Designing a nanobody against a putative pterin-4-alpha-carbinolamine dehydratase

The target is a putative pterin-4-alpha-carbinolamine dehydratase, or possibly one domain of it. The site is mostly helical, bringing together helices near both ends of the chain, the C-terminal tail and a small neighboring patch.

Target sequence: MKDNQLVHLQQGNCKPCEGGVAPLKRNEFQPYLDAISGWNAVDEKKIEKDFKFKNFKEALAFVDKVGEIAEKEGHHPDMYLHGWNKVKLTLSTHAIGGLSINDFILAAKVDQQSTITTLT

Starting nanobody (VHH) sequence: EVQLVESGGGLVQPGGSLTLSCAASGFTFGANNMAWYRQAPGKKRELVAGIISIGTTKYMDSVKGRFTISRDNAKNSVYLQMNSLRAEDTAVYYCAAIRAVNPELQYWGQGTLVTVSS

A model of the two together, with the target as the first chain:
């Protein structure tokens, strides 16, 4: 079930990729991608999502919160704050040249933060 | 079938305390952020507090320091501890489940009435 997979990702911990771990293939990462929302795979090597906020202050606060999550997990997205209220996040695992479960763990945690931040 | 069942509402004097509970079933609790909303007569429903599965909380300004939201993922339950209650806190309180990945998918409880009156 997508919900059980989502809970697994949300409660996961990012671990360094060691020992020549191969990147996830499409059939391996697709269930993770299906469990999260609004993320798109690019070249089967990275995932990205666009976020839009009410104003610059909220976008900047979101970037700061994502930064806190990334530091705690030891896995860091590319973050592009642009258009005063927009953020694009891009995740990949450079050590293996593609996607690992870490990318989806972080994406799931970011989605929770995005939802609570914009909750009204 | 999805159910959110609130309890703990009632009549309380100003300055008093109440604990609201919400028991959830029929969906994957951990895949949802949980929230309490309230609606006073003639007013729009408003967010009181929210909590994500890993514990981060959000409060409306007027309840900060007085209300505490918490969740117990093992019991599929969410709570609202309400202290230092005021007459303006009188409302029907609703438990809500908001999917963490698609906030347009919401489940709502039937509500529980809280009346703050002398």
């Amino acid at each position: 079930m997508k919900d059980n997979q989502l809970v697994h990702l949300q409660q996961g911990n990012c671990k360094p990729c060691e020992g020549g771990v191969a990147p996830l293939k499409r059939n391996e990462f697709q269930p993770y991608l299906d469990a999260i929302s609004g993320w798109n795979a690019v070249d089967e090597k990275k995932i990205e999502k666009d976020f839009k906020f009410k104003n610059f202050k909220e976008a900047l606060a979101f970037v700061d919160k994502v930064g806190e999550i990334a530091e705690k997990e030891g896995h860091h997205p590319d973050m592009y704050l642009h258009g005063w209220n927009k953020v694009k996040l891009t995740l990949s695992t450079h050590a293996i040249g593609g996607l690992s479960i870490n990318d989806f763990i972080l994406a799931a945690k970011v989605d929770q933060q995005s939802t609570i931040t914009t909750l009204t | 079938e999805v159910q959110l069942v609130e309890s703990g509402g009632g009549l309380v004097q100003p300055g008093g305390s109440l604990t609201l509970s919400c028991a959830a079933s029929g969906f994957t609790f951990g895949a949802n952020n949980m929230a309490w909303y309230r609606q006073a007569p003639g007013k729009k429903r408003e967010l009181v507090a929210g909590i994500i599965s890993i514990g981060t909380t959000k409060y409306m300004d007027s309840v900060k320091g007085r209300f505490t939201i918490s969740r117990d993922n093992a019991k599929n339950s969410v709570y609202l501890q309400m202290n230092s209650l005021r007459a303006e806190d009188t409302a029907v309180y609703y438990c809500a489940a908001i999917r963490a990945v698609n906030p347009e998918l919401q489940y709502w409880g039937q509500g529980t009435l809280v009346t703050v009156s002398s």

Residues are numbered sequentially along each chain, without an antibody numbering scheme. All structures and outcomes here are computed predictions, and no binding has been measured. Each design adds one mutation to the current lead, the best design so far, and is compared with it. The starting nanobody is the first lead.

Gly30Ser, in the binder's CDR1, is predicted to bind more weakly. The glycine only grazes target Val7 and Gln10, and the serine variant cannot be placed reliably on the target. The loop may need glycine's small size or backbone freedom, so the current lead keeps it.

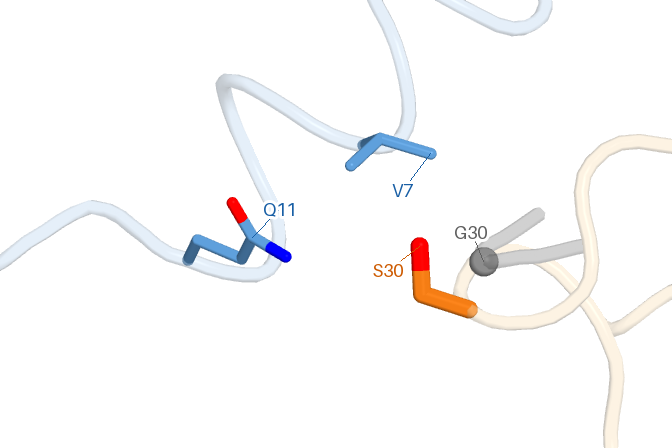
Gly30Ser is shown with the old residue in gray, the new one in orange and target Val7 and Gln11 in blue. Throughout, dashed lines are the polar contacts of just the one model drawn; the text goes by what most predictions agree on, which may be fewer bonds.

Ala31Val, one position along, also weakens predicted binding. The alanine rests against target Asp3, while the valine design has no dependable pose. A branched side chain may need more room than this spot offers, and alanine stays.

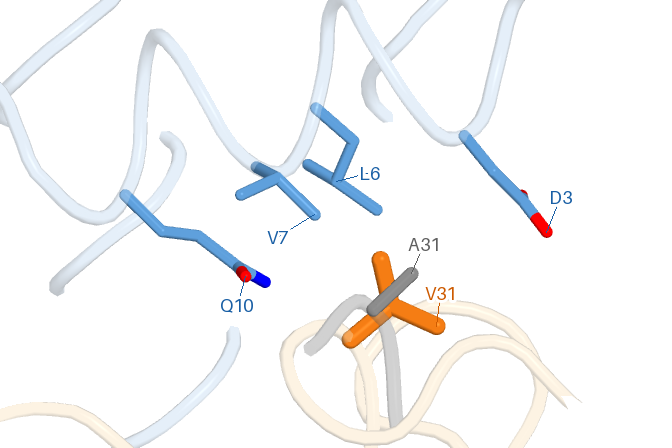
Ala31Val appears beside target Asp3, Leu6, Val7 and Gln10.

With Gly50Asn in CDR2, the nanobody is predicted to bind far more weakly, and the mutation is dropped. The glycine lies in faint contact with target Ile116 and Leu119. The new complex is too uncertain to interpret, but a polar amide could both crowd these hydrophobic residues and lack hydrogen-bond partners.

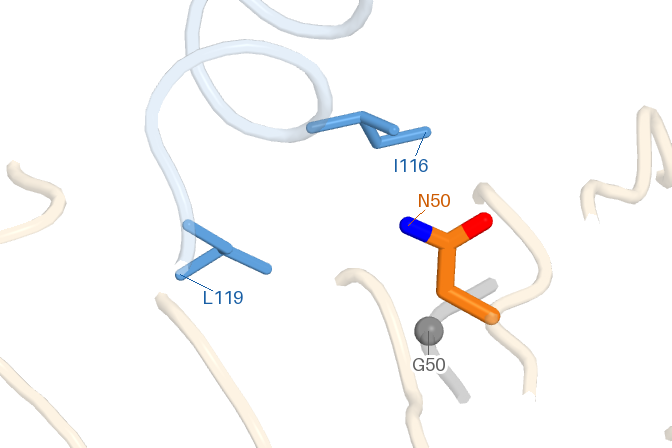
Gly50Asn is drawn with target Ile116 and Leu119.

Thr28Arg, in CDR1, is expected to bind more weakly. The threonine sits against target Asp3, so arginine might seem to offer a salt bridge, yet no reliable binding arrangement emerges. An opposite charge nearby helps only if the geometry suits it. The current lead keeps threonine.

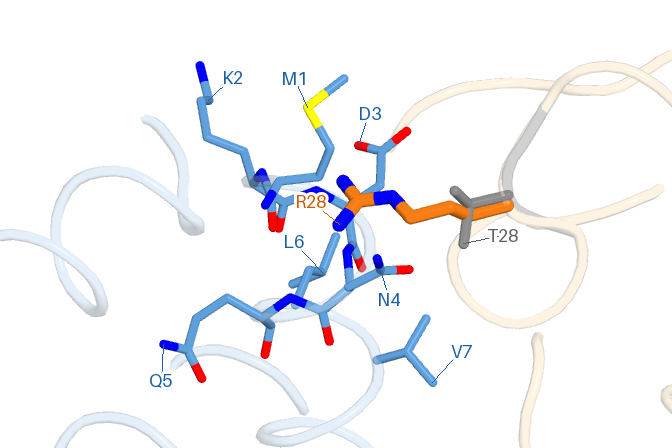
The Thr28Arg variant is laid onto the earlier design's pose, with target Met1 through Val7 drawn.

Predicted binding is weaker for Gly50Ile, and glycine remains. Where glycine just reaches target Ile116 and Leu119, isoleucine leaves the pose in doubt. It costs less than asparagine, perhaps because it matches the hydrophobic surroundings, but together the two suggest little room for a side chain.

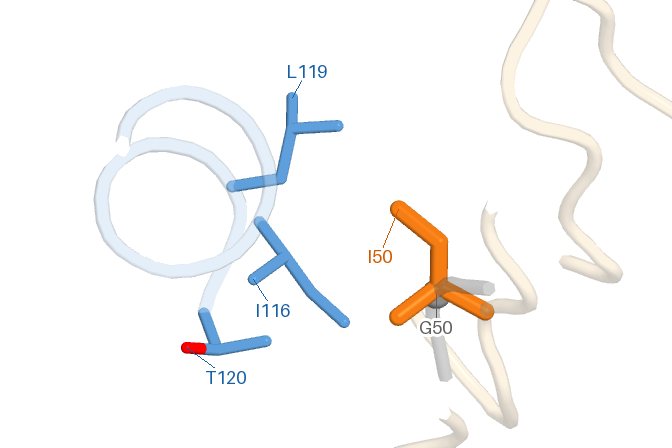
Gly50Ile is shown near target Ile116, Leu119 and Thr120.

Ile51Trp, in CDR2, is predicted to bind far more weakly and is set aside. The isoleucine hardly meets target Ile116, and the tryptophan design has no trustworthy placement, so contacts do not explain the loss. The large ring may disturb the nanobody's own packing beneath the loop.

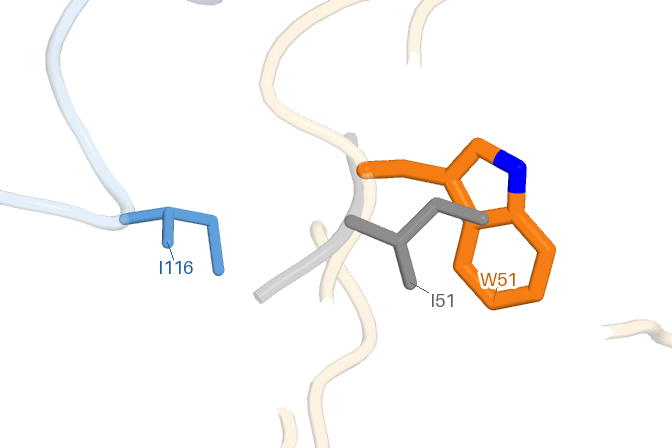
Ile51Trp appears with target Ile116.

Val101Gly, in CDR3, is predicted to bind more tightly. The valine lies against target Leu6, Ser37 and Asp111, and its backbone hydrogen-bonds to that serine. Glycine gives up these contacts for a backbone bond to target Thr115, which binder Ala100 no longer makes. Instead, Ala100 settles against target Gln112, and binder Asn33 gains a hydrogen bond to that glutamine's backbone. Removing the side chain seems to let the loop seat better on the C-terminal helix. This design becomes the current lead.

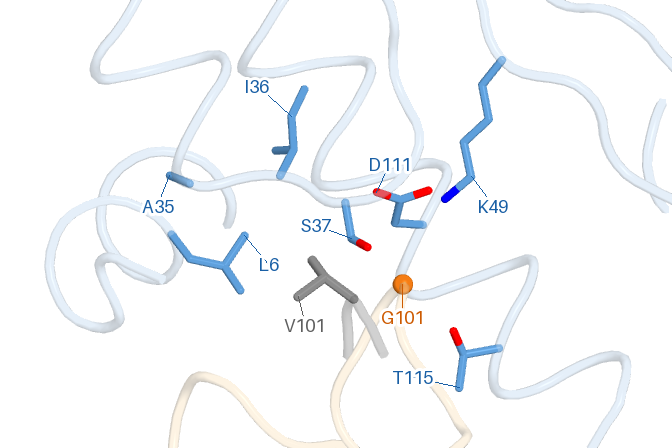
Val101Gly is shown among target Leu6, Ser37, Lys49, Asp111 and Thr115.

Gly101Ser weakens predicted binding relative to that lead. The residue's backbone bond moves from target Thr115 back to target Ser37, and binder Ala100 regains its bond to target Thr115. This echoes the valine arrangement, suggesting that even a small side chain prevents the seating glycine allows. Glycine is retained.

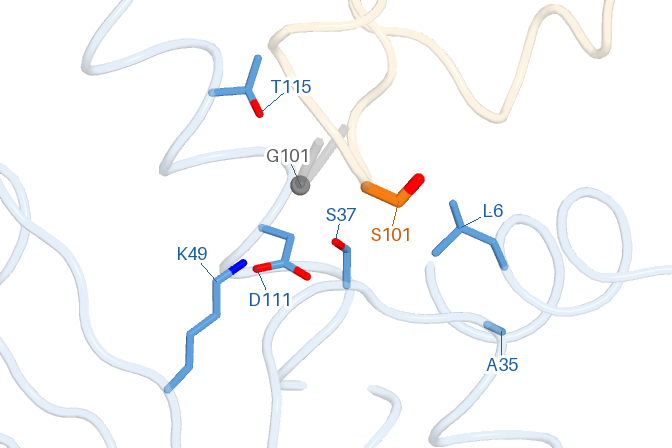
Gly101Ser is drawn with target Ser37, Lys49, Asp111 and Thr115.

The Gly30Thr design is expected to bind more weakly and is not kept. Threonine turns glycine's glancing approach to target Val7 into real packing, so the added contact does not account for the result. With serine also unfavorable, a backbone shape that suits glycine is a reasonable inference.

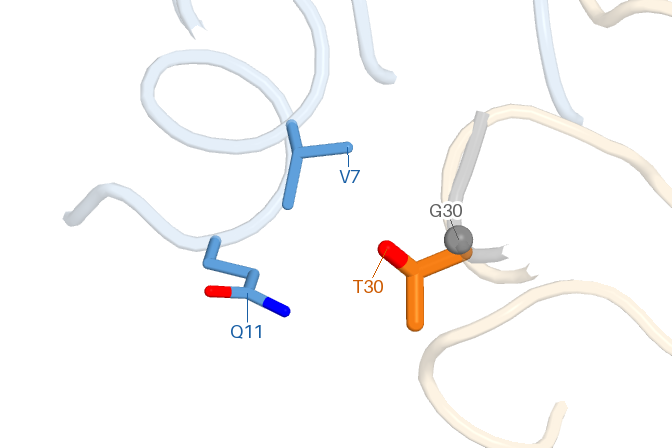
Gly30Thr appears beside target Val7 and Gln11.

For Gly101Arg, the prediction is weaker binding. Arginine reaches target Leu6 and hydrogen-bonds to the backbones of target Asp34 and Ala35, but brings its positive charge close to target Lys2. Glycine's bond to target Thr115 disappears, along with binder Thr28's bond to target Asp3 and the contacts of binder Asn33 and Ala100 with target Gln112. The new interactions apparently fail to repay these costs, and glycine stays.

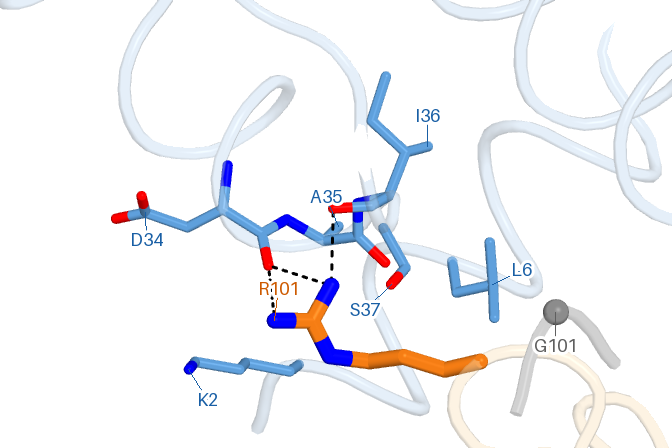
Gly101Arg is shown with the old binder laid onto the new pose, near target Lys2, Leu6, Asp34 and Ala35.

Asn33Val, in CDR1, is predicted to bind far more tightly. Asparagine's hydrogen bond to the backbone of target Gln112 gives way to valine packing against target Thr115 and Ile116, and the backbone of binder Ser53 gains a bond to that glutamine. Burying an amide means stripping away its water, a cost one hydrogen bond may not recover. A compact hydrophobic group probably suits this face of the helix better. The current lead now carries Asn33Val and Val101Gly.

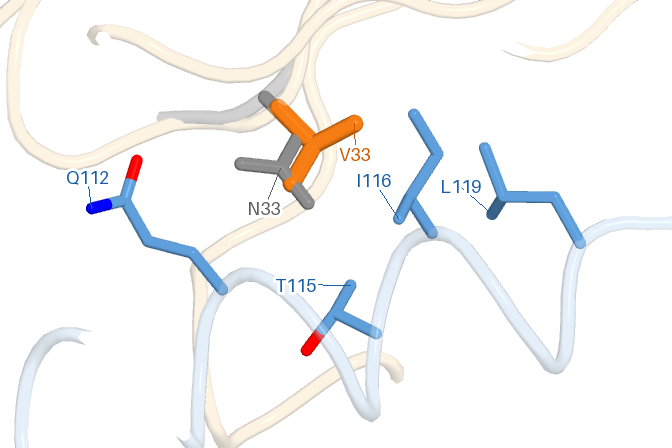
Asn33Val is drawn with target Gln112, Thr115, Ile116 and Leu119.

With Ile54Asp in CDR2, predicted binding tightens. The isoleucine only brushes target Gln10 and Gln112, the aspartate makes no lasting contact, and binder Ser53 loses its backbone bond to target Gln112. These contacts do not explain the gain, although an exposed edge may simply suit a polar residue. The mutation joins the current lead.

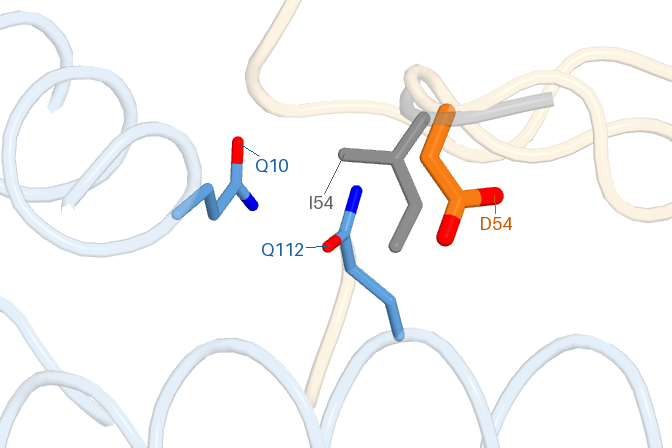
Ile54Asp appears near target Gln10 and Gln112.

Ile52His, in the same loop, is predicted to bind far more weakly and is rejected. Both side chains lie against target Gln112 and Ile116. Elsewhere, binder Ala31 gains contact with target Asp3, while binder Leu47 loses its packing against target Thr120. A flat, polar ring may fit the helix less well than an aliphatic group and shift the framework away from the tail.

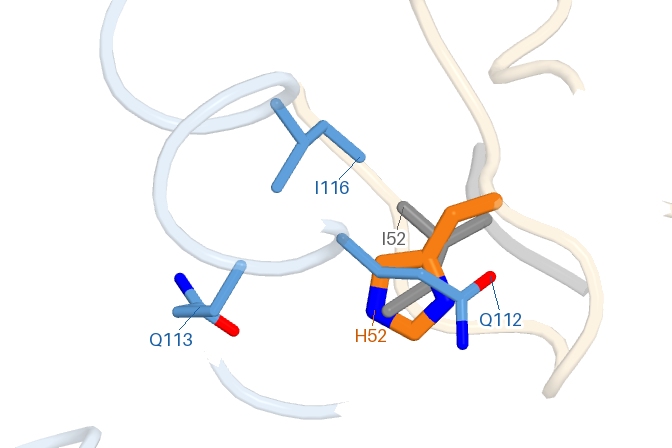
Ile52His is shown with target Gln112, Gln113 and Ile116.

Glu104Asp, in CDR3, leaves predicted binding about the same. Neither acid keeps a steady contact with the target, so shortening the side chain while preserving its charge plausibly matters little. Binder Ala31 picks up contact with target Asp3 to no clear benefit, and the current lead stands.

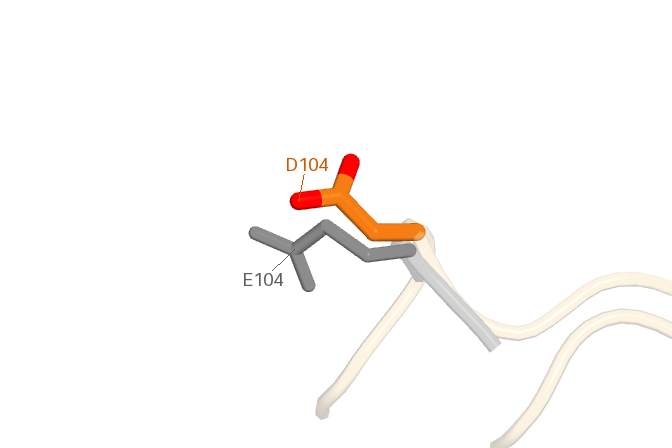
Glu104Asp is shown with no target residue close enough to draw.

The Ile51Met design is expected to bind about as tightly as the current lead and is not adopted. Methionine, like isoleucine, only skims target Ile116. Its flexible chain can presumably fit a space that tryptophan's rigid ring cannot.

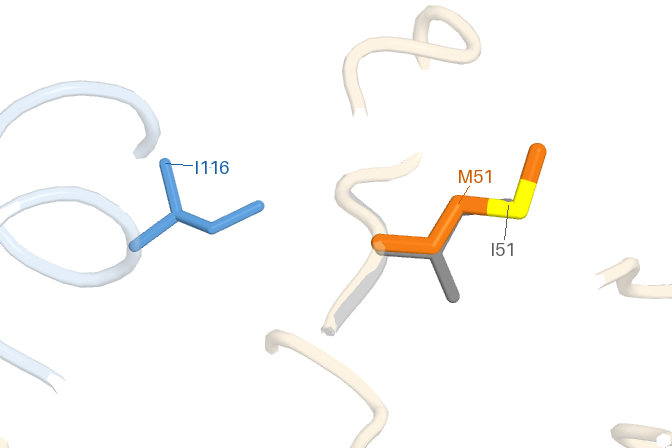
Ile51Met appears beside target Ile116.

Ile52Val makes little difference to predicted binding, so isoleucine stays. Valine preserves the packing against target Gln112 and Ile116, while binder Asp54 gains a hydrogen bond to target Gln113 and binder Asn102 meets target Ser37. Set beside histidine, this suggests that aliphatic character matters more here than exact length.

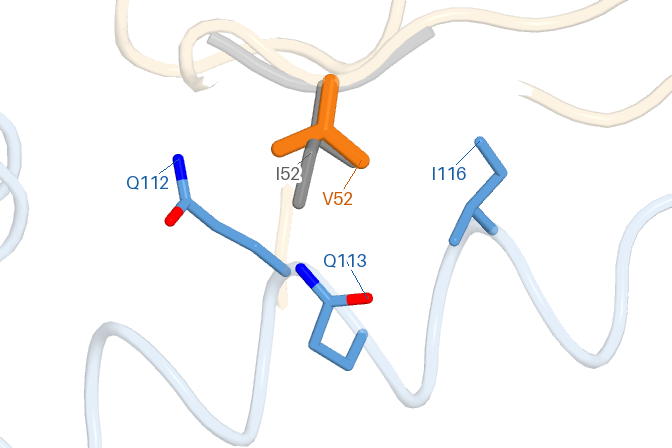
Ile52Val is drawn with target Gln112, Gln113 and Ile116.

Arg99Ser, in CDR3, is predicted to bind more weakly. Arginine forms a salt bridge with target Asp3 and leans on target Leu6, whereas serine scarcely reaches target Thr115. Binder Ser53 regains its backbone bond to target Gln112, but that apparently cannot replace the lost charge and reach. Arginine is kept.

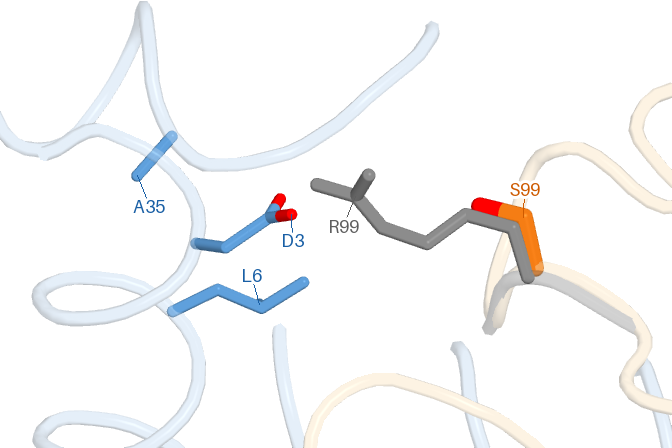
Arg99Ser appears with target Asp3, Leu6 and Ala35.

Weaker binding is also predicted for Arg99Phe. The ring packs against target Asp3 and Leu6 but cannot form the salt bridge. Binder Thr28 loses its hydrogen bond to that aspartate, although binder Ser53 again gains its backbone bond to target Gln112. Bulk alone seems a poor substitute for the charge pair, and the current lead is unchanged.

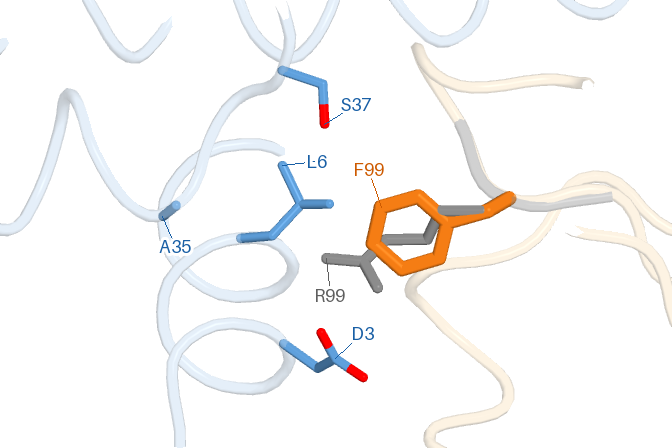
Arg99Phe is shown near target Asp3, Leu6, Ala35 and Ser37.

With Ala31Met, the nanobody is predicted to bind far more weakly. In the current lead, alanine lightly touches target Asp3, Leu6, Val7 and Gln10, while methionine extends to target Leu6, Leu9 and Ala108. The backbones of binder Gly30 and Ser53 gain bonds to target Gln112, but binder Thr28 leaves target Asp3 for Gln10, and binder Lys58 loses its bond to the backbone of target Ile116. The longer side chain appears to push CDR1 out of position, consistent with the crowding suspected for valine. Alanine stays.

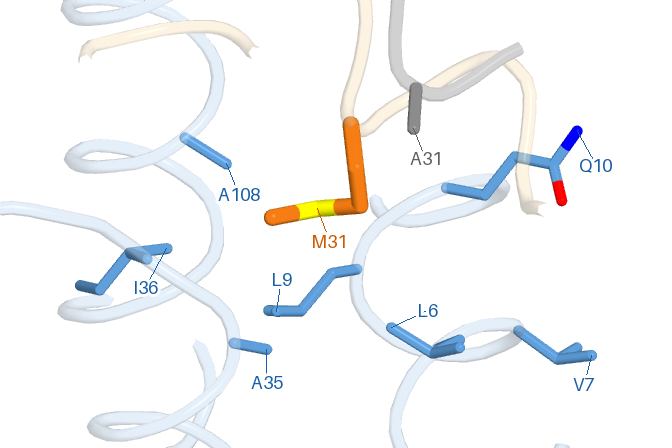
Ala31Met is drawn among target Leu6, Val7, Leu9, Gln10 and Ala108.

The best design overall carries Asn33Val, Ile54Asp and Val101Gly. It is predicted to bind far more tightly than the starting nanobody, and its interface is modelled with confidence.

Final sequence: EVQLVESGGGLVQPGGSLTLSCAASGFTFGANVMAWYRQAPGKKRELVAGIISDGTTKYMDSVKGRFTISRDNAKNSVYLQMNSLRAEDTAVYYCAAIRAGNPELQYWGQGTLVTVSS

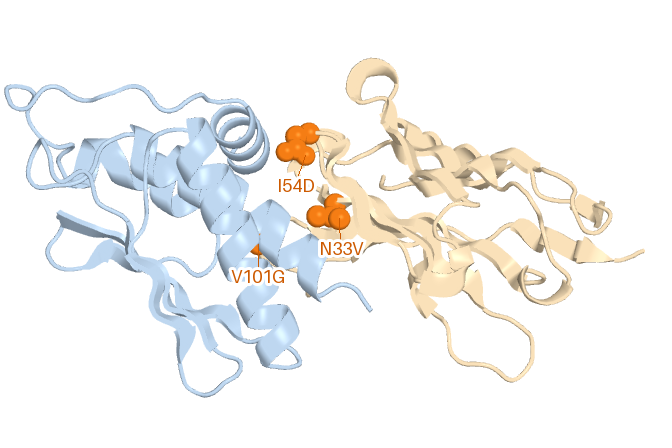
The whole final complex shows the target in pale blue and the binder in pale orange, with side chains that differ from the start as orange spheres.

The predictions favor a binder that covers the target's C-terminal helix and tail with aliphatic side chains. Valine at binder position 33 meets target Thr115 and Ile116, and isoleucine or valine at 52 meets target Gln112 and Ile116. Binder Tyr37, Leu47, Ile98 and Ala100 extend the packing, Ser53 bonds to target Gln112, and binder Lys58 bonds to the target backbone at Ile116, Thr117 and Leu119, though these supporting positions are not varied here.

At the N-terminal helix, the predictions favor a long, positive side chain at binder position 99 and threonine at 28, both engaging target Asp3. Small residues are preferred at several binder positions: glycine at 30 and 50, alanine at 31, and glycine at 101, whose backbone bonds to target Lys49 and Thr115 in the final complex. Aspartate is favored over isoleucine at binder position 54, on the rim. The changes to avoid in the binder are enlarging those small residues, putting tryptophan at 51 or histidine at 52, and removing the charge at 99, even when the replacement appears to add contacts.